Nanobody mutations against a RelE/ParE family toxin

The target is a type II toxin-antitoxin system RelE/ParE family toxin.

Target sequence: MAWHVELIPDAEAELLSLPPDMCARFLHIAEMLAEFGPQRVGMPHVRPLEGKLWEIRMTGWDGIARAIYVTRTGQRLVVLHVFVKKTQKTPRRAIETAVARMKED

Starting nanobody, numbered sequentially along the chain: EVQLLESGGGEVQPGGSLRLSCAASGFTFSNEIFHWYRQAPGKQREWVSTIISGGSTVYAESVKGRFTISRDNAKNTLYLQMSSLRAEDTAVYYCARVTLGGSLRTVWGQGTLVTVKP

Folding the sequences together gives this model.
Amino acid sequence: MAWHVELIPDAEAELLSLPPDMCARFLHIAEMLAEFGPQRVGMPHVRPLEGKLWEIRMTGWDGIARAIYVTRTGQRLVVLHVFVKKTQKTPRRAIETAVARMKED
Amino acid sequence: EVQLLESGGGEVQPGGSLRLSCAASGFTFSNEIFHWYRQAPGKQREWVSTIISGGSTVYAESVKGRFTISRDNAKNTLYLQMSSLRAEDTAVYYCARVTLGGSLRTVWGQGTLVTVKP
Repeated sequence: MAWHVELIPDAEAELLSLPPDMCARFLHIAEMLAEFGPQRVGMPHVRPLEGKLWEIRMTGWDGIARAIYVTRTGQRLVVLHVFVKKTQKTPRRAIETAVARMKED
Repeated sequence: EVQLLESGGGEVQPGGSLRLSCAASGFTFSNEIFHWYRQAPGKQREWVSTIISGGSTVYAESVKGRFTISRDNAKNTLYLQMSSLRAEDTAVYYCARVTLGGSLRTVWGQGTLVTVKP
């Protein structure tokens, strides 16, 4: 059964503002997630963060980007925040943004 | 219903060129995101190129400098210009259209075969 990959409006805008290679990498991973689901896709493409939050890992020519998501009932994967990383660790600020968006959704 | 139909595949010698076309129906091109993918026999599908909203293009390292993705909105057609073809480029090539806004949706074409013969 296919998964539904959704982006909230703020996350969609963030995705489209990424460097083009990061955007393409997200779309490729999202297509795998839609077809196979997050459990079957697994590392290195997705990993848990904290609480209910997970991240999609995009590494490319121009650097590192991440997308933070939650799963919802009905096999829905909802992307809450997309950003470029300057370090290997996901910034606390990015997690706080995702948490706030999760509560408003 | 959105449909995509690839054409332009065929047999070609190493170093040769082909232009693949992907004709769209069921919508009018505007600022959609399109991919080309390829699948060699017995291999997993491999990403080749993407054209993003706004026209920016991205290529897999294996094809960078040899392949060019483009689109013609007046003809509702996506293109992949392939040059300096190698045996490793032999595959079925697929175009795909991605839409955002709510759930991400991808529509795939049927594929067109490219064979690079020695």

Nothing here is measured: all structures and effects on binding are a model's predictions.

(1) Binder Val58, in CDR2, rests against target Pro20 and Asp21. What does p.Val58His do to the starting design? It is predicted to be strongly damaging. The model cannot place the binder with confidence, so no contacts explain the result, though a larger, polar ring may fit poorly here.

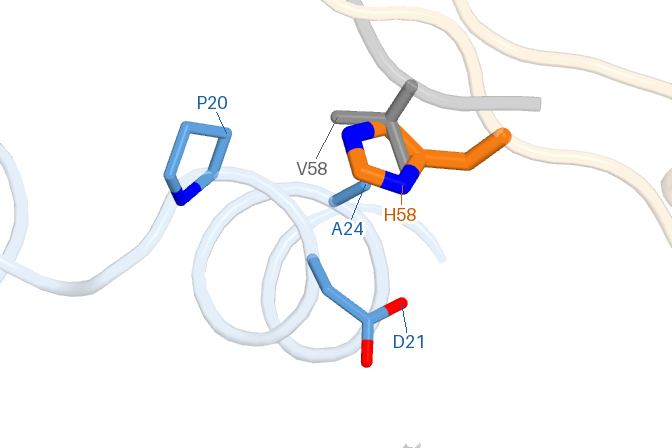
The p.Val58His site with target Pro20, Asp21 and Ala24, showing the old side chain in gray, the new one in orange and target residues in blue. Only one of the repeated predictions is pictured each time, with dashes for its possible hydrogen bonds; the text goes by what most predictions agree on, which may be fewer bonds.

(2) Binder Gly102, in CDR3, only grazes target strand residues Val5, Glu6 and Leu7. How does p.Gly102Lys fare? The mutation is predicted to be tolerated, and the starting design remains the running best. Lysine merely brushes target Glu6 and Leu7, so its charge probably adds little.

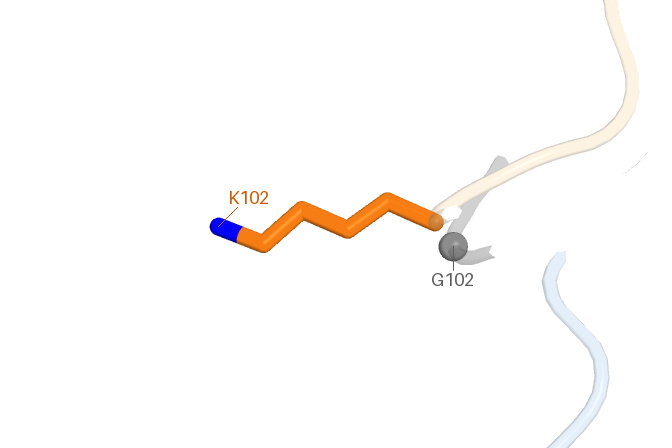
The p.Gly102Lys site, with no target residue near enough to draw.

(3) What about p.Gly102Ile, at the same lightly touching glycine? This one is predicted to be damaging. Isoleucine hardly reaches target Glu6 and Leu7, and binder Gly101 loses its backbone hydrogen bond to target Glu12. Branching next to the backbone may constrain the loop more than flexible lysine does.

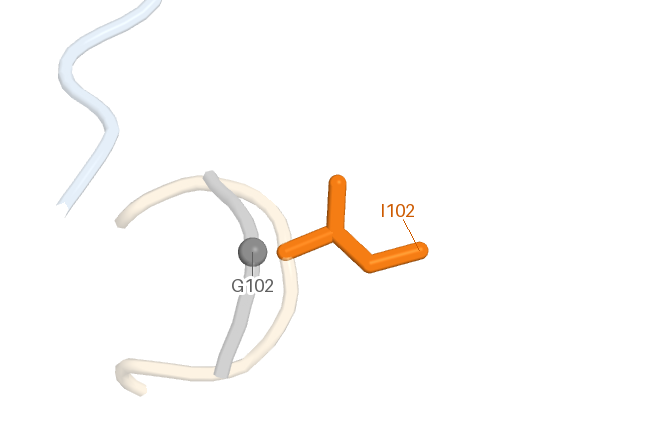
The p.Gly102Ile site, with no target residue within drawing range.

(4) Binder Ser103, in CDR3, skims target His4, Val5 and Glu6. What follows from p.Ser103Arg? Predicted to be advantageous, it becomes part of the running best. Arginine lies against target His4 and Glu6 and forms a salt bridge with the latter, despite the nearby positive charge of target Arg76. Binder Trp47 also meets target His28, and the binder's Gly102 backbone hydrogen-bonds to target Glu12. Longer reach along the strand probably helps.

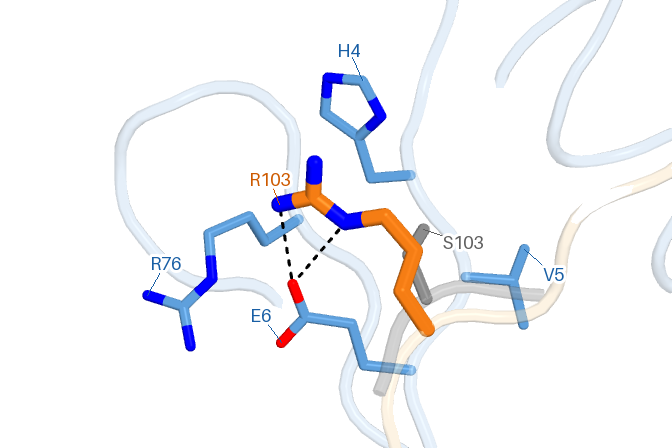
The p.Ser103Arg site with target His4, Val5, Glu6 and Arg76.

(5) Binder Val58 now touches target Pro20, Asp21 and Ala24. How does p.Val58Tyr compare? The change is predicted to be strongly damaging. Tyrosine touches the same residues, and binder Lys64 gains a contact with target Trp61. These contacts do not explain the drop, but the bulky ring may shift how the binder sits.

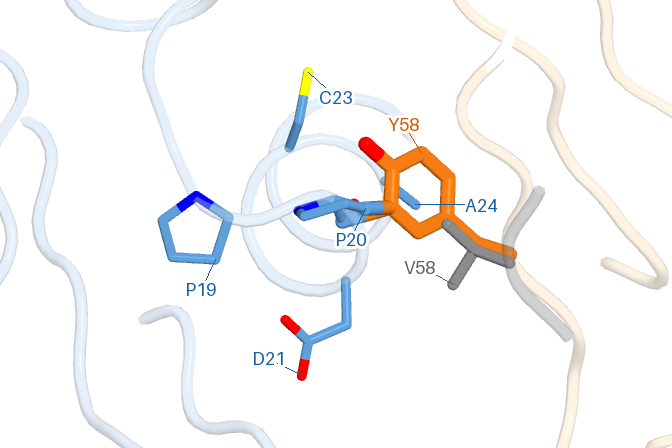
The p.Val58Tyr site with target Pro19, Pro20, Asp21, Cys23 and Ala24.

(6) And if p.Val58Ser puts a smaller side chain against that same patch? It is predicted to be damaging, so valine stays. Serine keeps target Pro20 and Asp21 but loses Ala24. Among other shifts, binder Tyr37 stops packing against target His28 and binder Gly102 loses its bond to target Glu12. Taken with histidine and tyrosine, this suggests a need for a compact, nonpolar side chain.

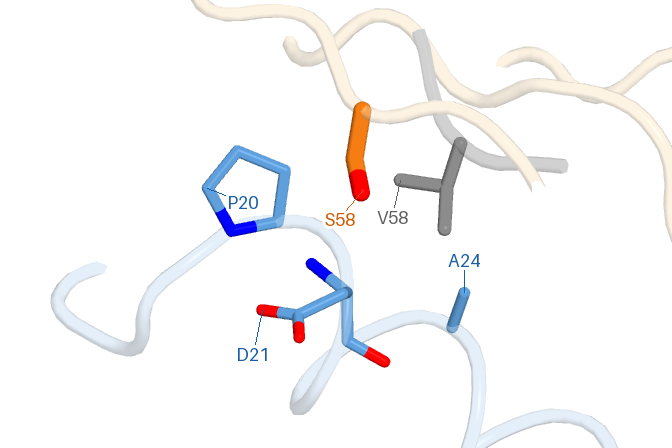
The p.Val58Ser site with target Pro20, Asp21 and Ala24.

(7) Binder Thr106, in CDR3, touches and hydrogen-bonds to Glu31 on a target helix. What is the effect of p.Thr106Leu? Leucine is predicted to be tolerated, but is not carried forward. It touches target Glu31 without the bond, while binder His35 and Tyr37 gain hydrogen bonds to that glutamate. These may offset both the missing hydroxyl and the contacts lost elsewhere.

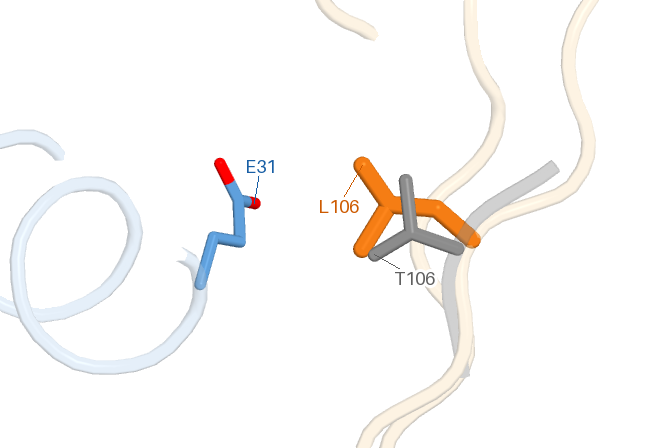
The p.Thr106Leu site with target Glu31.

(8) Binder Ile52, in CDR2, sits against target Cys23. What does p.Ile52Leu do? The swap is predicted to be advantageous and enters the running best. Leucine contacts target Pro20 as well as Cys23. The two side chains are equal in size, so the benefit probably comes from shape, with a branch farther from the backbone better matching this helical surface.

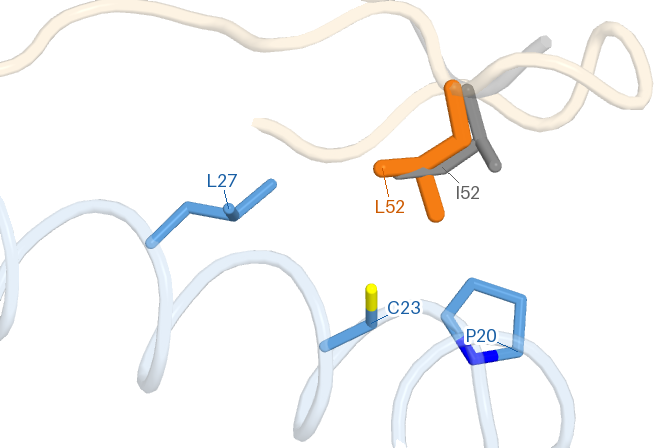
The p.Ile52Leu site with target Pro20, Cys23 and Leu27.

(9) The backbone of binder Gly102 now hydrogen-bonds to target Glu12 and to the backbone of target Leu7. How does p.Gly102Tyr fare? It is predicted to be damaging. Tyrosine packs against target Glu6 and keeps the Leu7 bond, and binder Leu100 reaches target Leu15, but the Glu12 bond disappears. Like isoleucine, a rigid ring may be harder for this loop to accommodate than lysine.

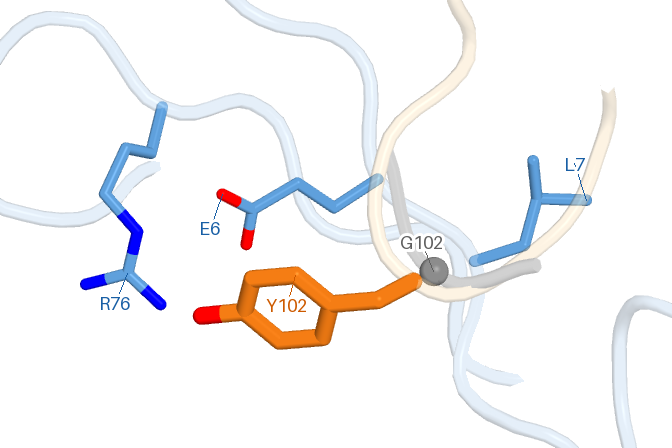
The p.Gly102Tyr site with target Glu6, Leu7 and Arg76.

(10) Binder Leu100, in CDR3, leans on target helix residues Glu12 and Leu16. What happens with p.Leu100Lys? Lysine is predicted to be damaging here. It retains target Leu16 but makes no salt bridge with Glu12, which also loses its bond to binder Gly102. Although binder Leu104 gains contact with target Leu7, leucine's nonpolar packing at position 100 seems to be worth more.

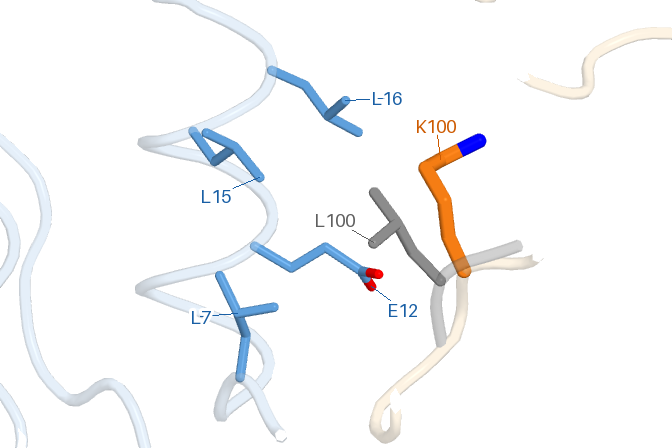
The p.Leu100Lys site with target Leu7, Glu12, Leu15 and Leu16.

(11) Binder Arg103 touches target His4 and forms a salt bridge with Glu6, close to target Arg76. What does p.Arg103Leu change? The mutation is predicted to be tolerated, and the running best keeps arginine. Leucine contacts only target His4. Losing the salt bridge may be balanced by relief from repulsion with Arg76, so positive charge appears optional.

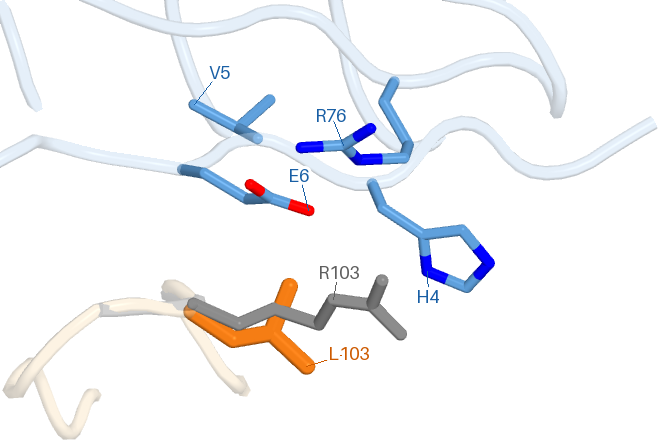
The p.Arg103Leu site with target His4, Val5, Glu6 and Arg76.

(12) Binder Leu104, in CDR3, touches target Val5, and their backbones share a hydrogen bond. How does p.Leu104Ile compare? Isoleucine is predicted to be advantageous and is carried forward. It preserves both interactions and adds target Leu7 and Phe26. Its shape probably fills the hydrophobic space between strand and helix better, and its preference for an extended backbone may help.

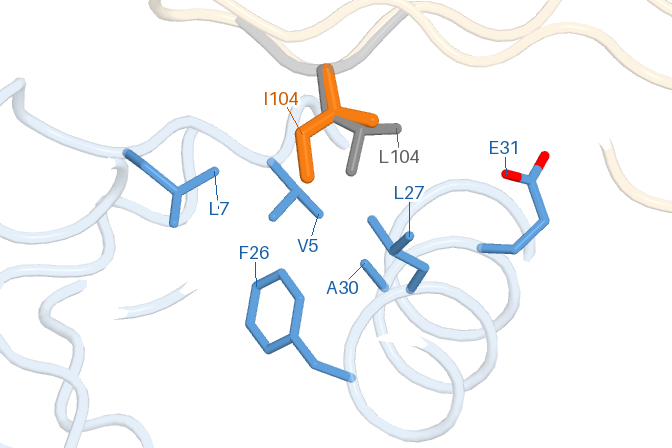
The p.Leu104Ile site with target Val5, Leu7, Phe26, Leu27, Ala30 and Glu31.

(13) With binder Ile104 lying against target Val5, Leu7 and Phe26, what does p.Ile104Arg do? It is predicted to be strongly damaging. Arginine keeps the backbone bond, touches target Ala30 and forms a salt bridge with Glu31, but gives up isoleucine's packing. Binder Gly102 also loses its bond to target Glu12. A charge pair apparently cannot replace the hydrophobic fit.

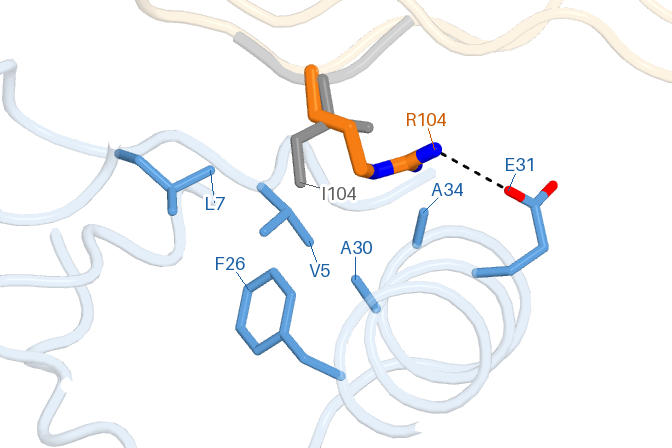
The p.Ile104Arg site with target Val5, Leu7, Phe26, Ala30 and Glu31.

(14) Binder Arg103 still lies against target His4 and pairs with Glu6. What comes of p.Arg103Tyr? Tyrosine is predicted to be damaging. It touches both residues without the salt bridge, and binder Gly102 loses its bonds to target Leu7 and Glu12. Since leucine also lacks the bridge and is tolerated, disturbance of the neighboring backbone is the likelier cause.

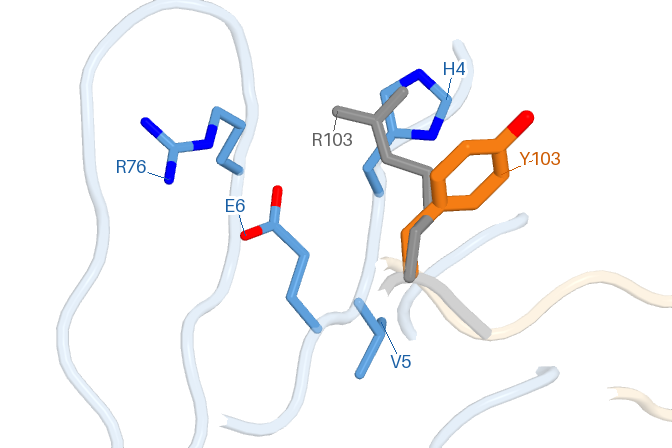
The p.Arg103Tyr site with target His4, Val5, Glu6 and Arg76.

(15) Binder Ser53, in CDR2, makes only glancing contact with target Leu16. How does p.Ser53Asp fare? Predicted to be tolerated, it leaves the running best unchanged. Aspartate touches Leu16 just as lightly, so its charge probably stays in solvent.

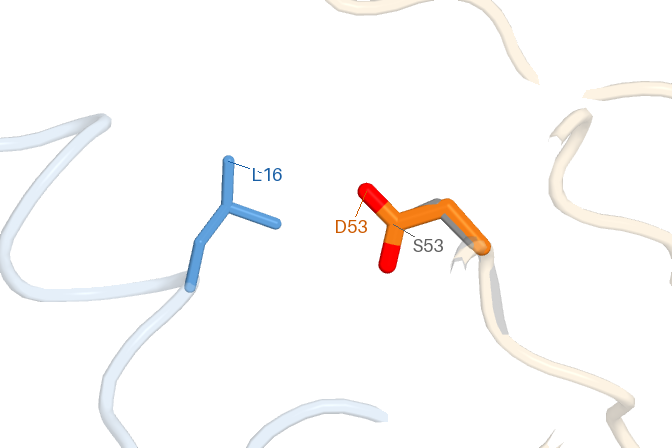
The p.Ser53Asp site with target Leu16.

(16) Binder Ile33, in CDR1, rests on target helix residue Leu27. What is the result of p.Ile33Trp? The mutation is predicted to be strongly damaging. Tryptophan keeps Leu27 and adds target Leu15 and Leu16, so lost contacts are no explanation. Its large ring may crowd the space between the helices.

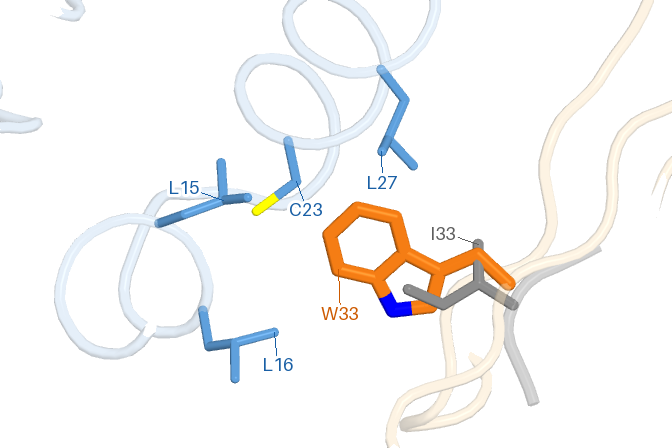
The p.Ile33Trp site with target Leu15, Leu16, Cys23 and Leu27.

The overall best design carries p.Ile52Leu, p.Ser103Arg and p.Leu104Ile. Together they are predicted to be strongly advantageous over the start, and the interface is modelled with confidence.

Final sequence: EVQLLESGGGEVQPGGSLRLSCAASGFTFSNEIFHWYRQAPGKQREWVSTILSGGSTVYAESVKGRFTISRDNAKNTLYLQMSSLRAEDTAVYYCARVTLGGRIRTVWGQGTLVTVKP

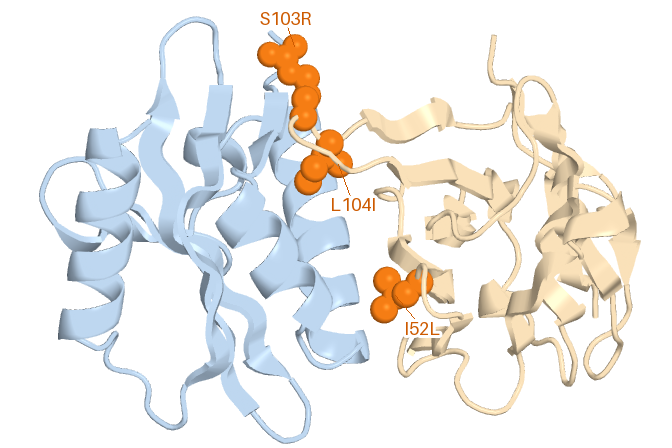
The whole final complex, with the target pale blue, the binder pale orange and the side chains that differ from the start as orange spheres.

Against this target, the predictions favor nonpolar side chains of closely matched shape. Binder Ile33 covers target Leu27, while binder Leu52 and Val58 share the patch formed by target Pro20, Asp21, Cys23 and Ala24. Binder Leu100 meets target Glu12 and Leu16, and binder Ile104 fits among target Val5, Leu7 and Phe26.

They also favor a CDR3 backbone that hydrogen-bonds to target Val5, Leu7 and Glu12, with glycine or flexible lysine at binder position 102 and arginine or leucine at 103. Binder position 53 accepts serine or aspartate, and 106 accepts threonine or leucine. In the binder, the predictions argue against rings at 33, 58, 102 and 103, serine at 58, isoleucine at 102, and positive charges at 100 and 104, even with a target glutamate nearby.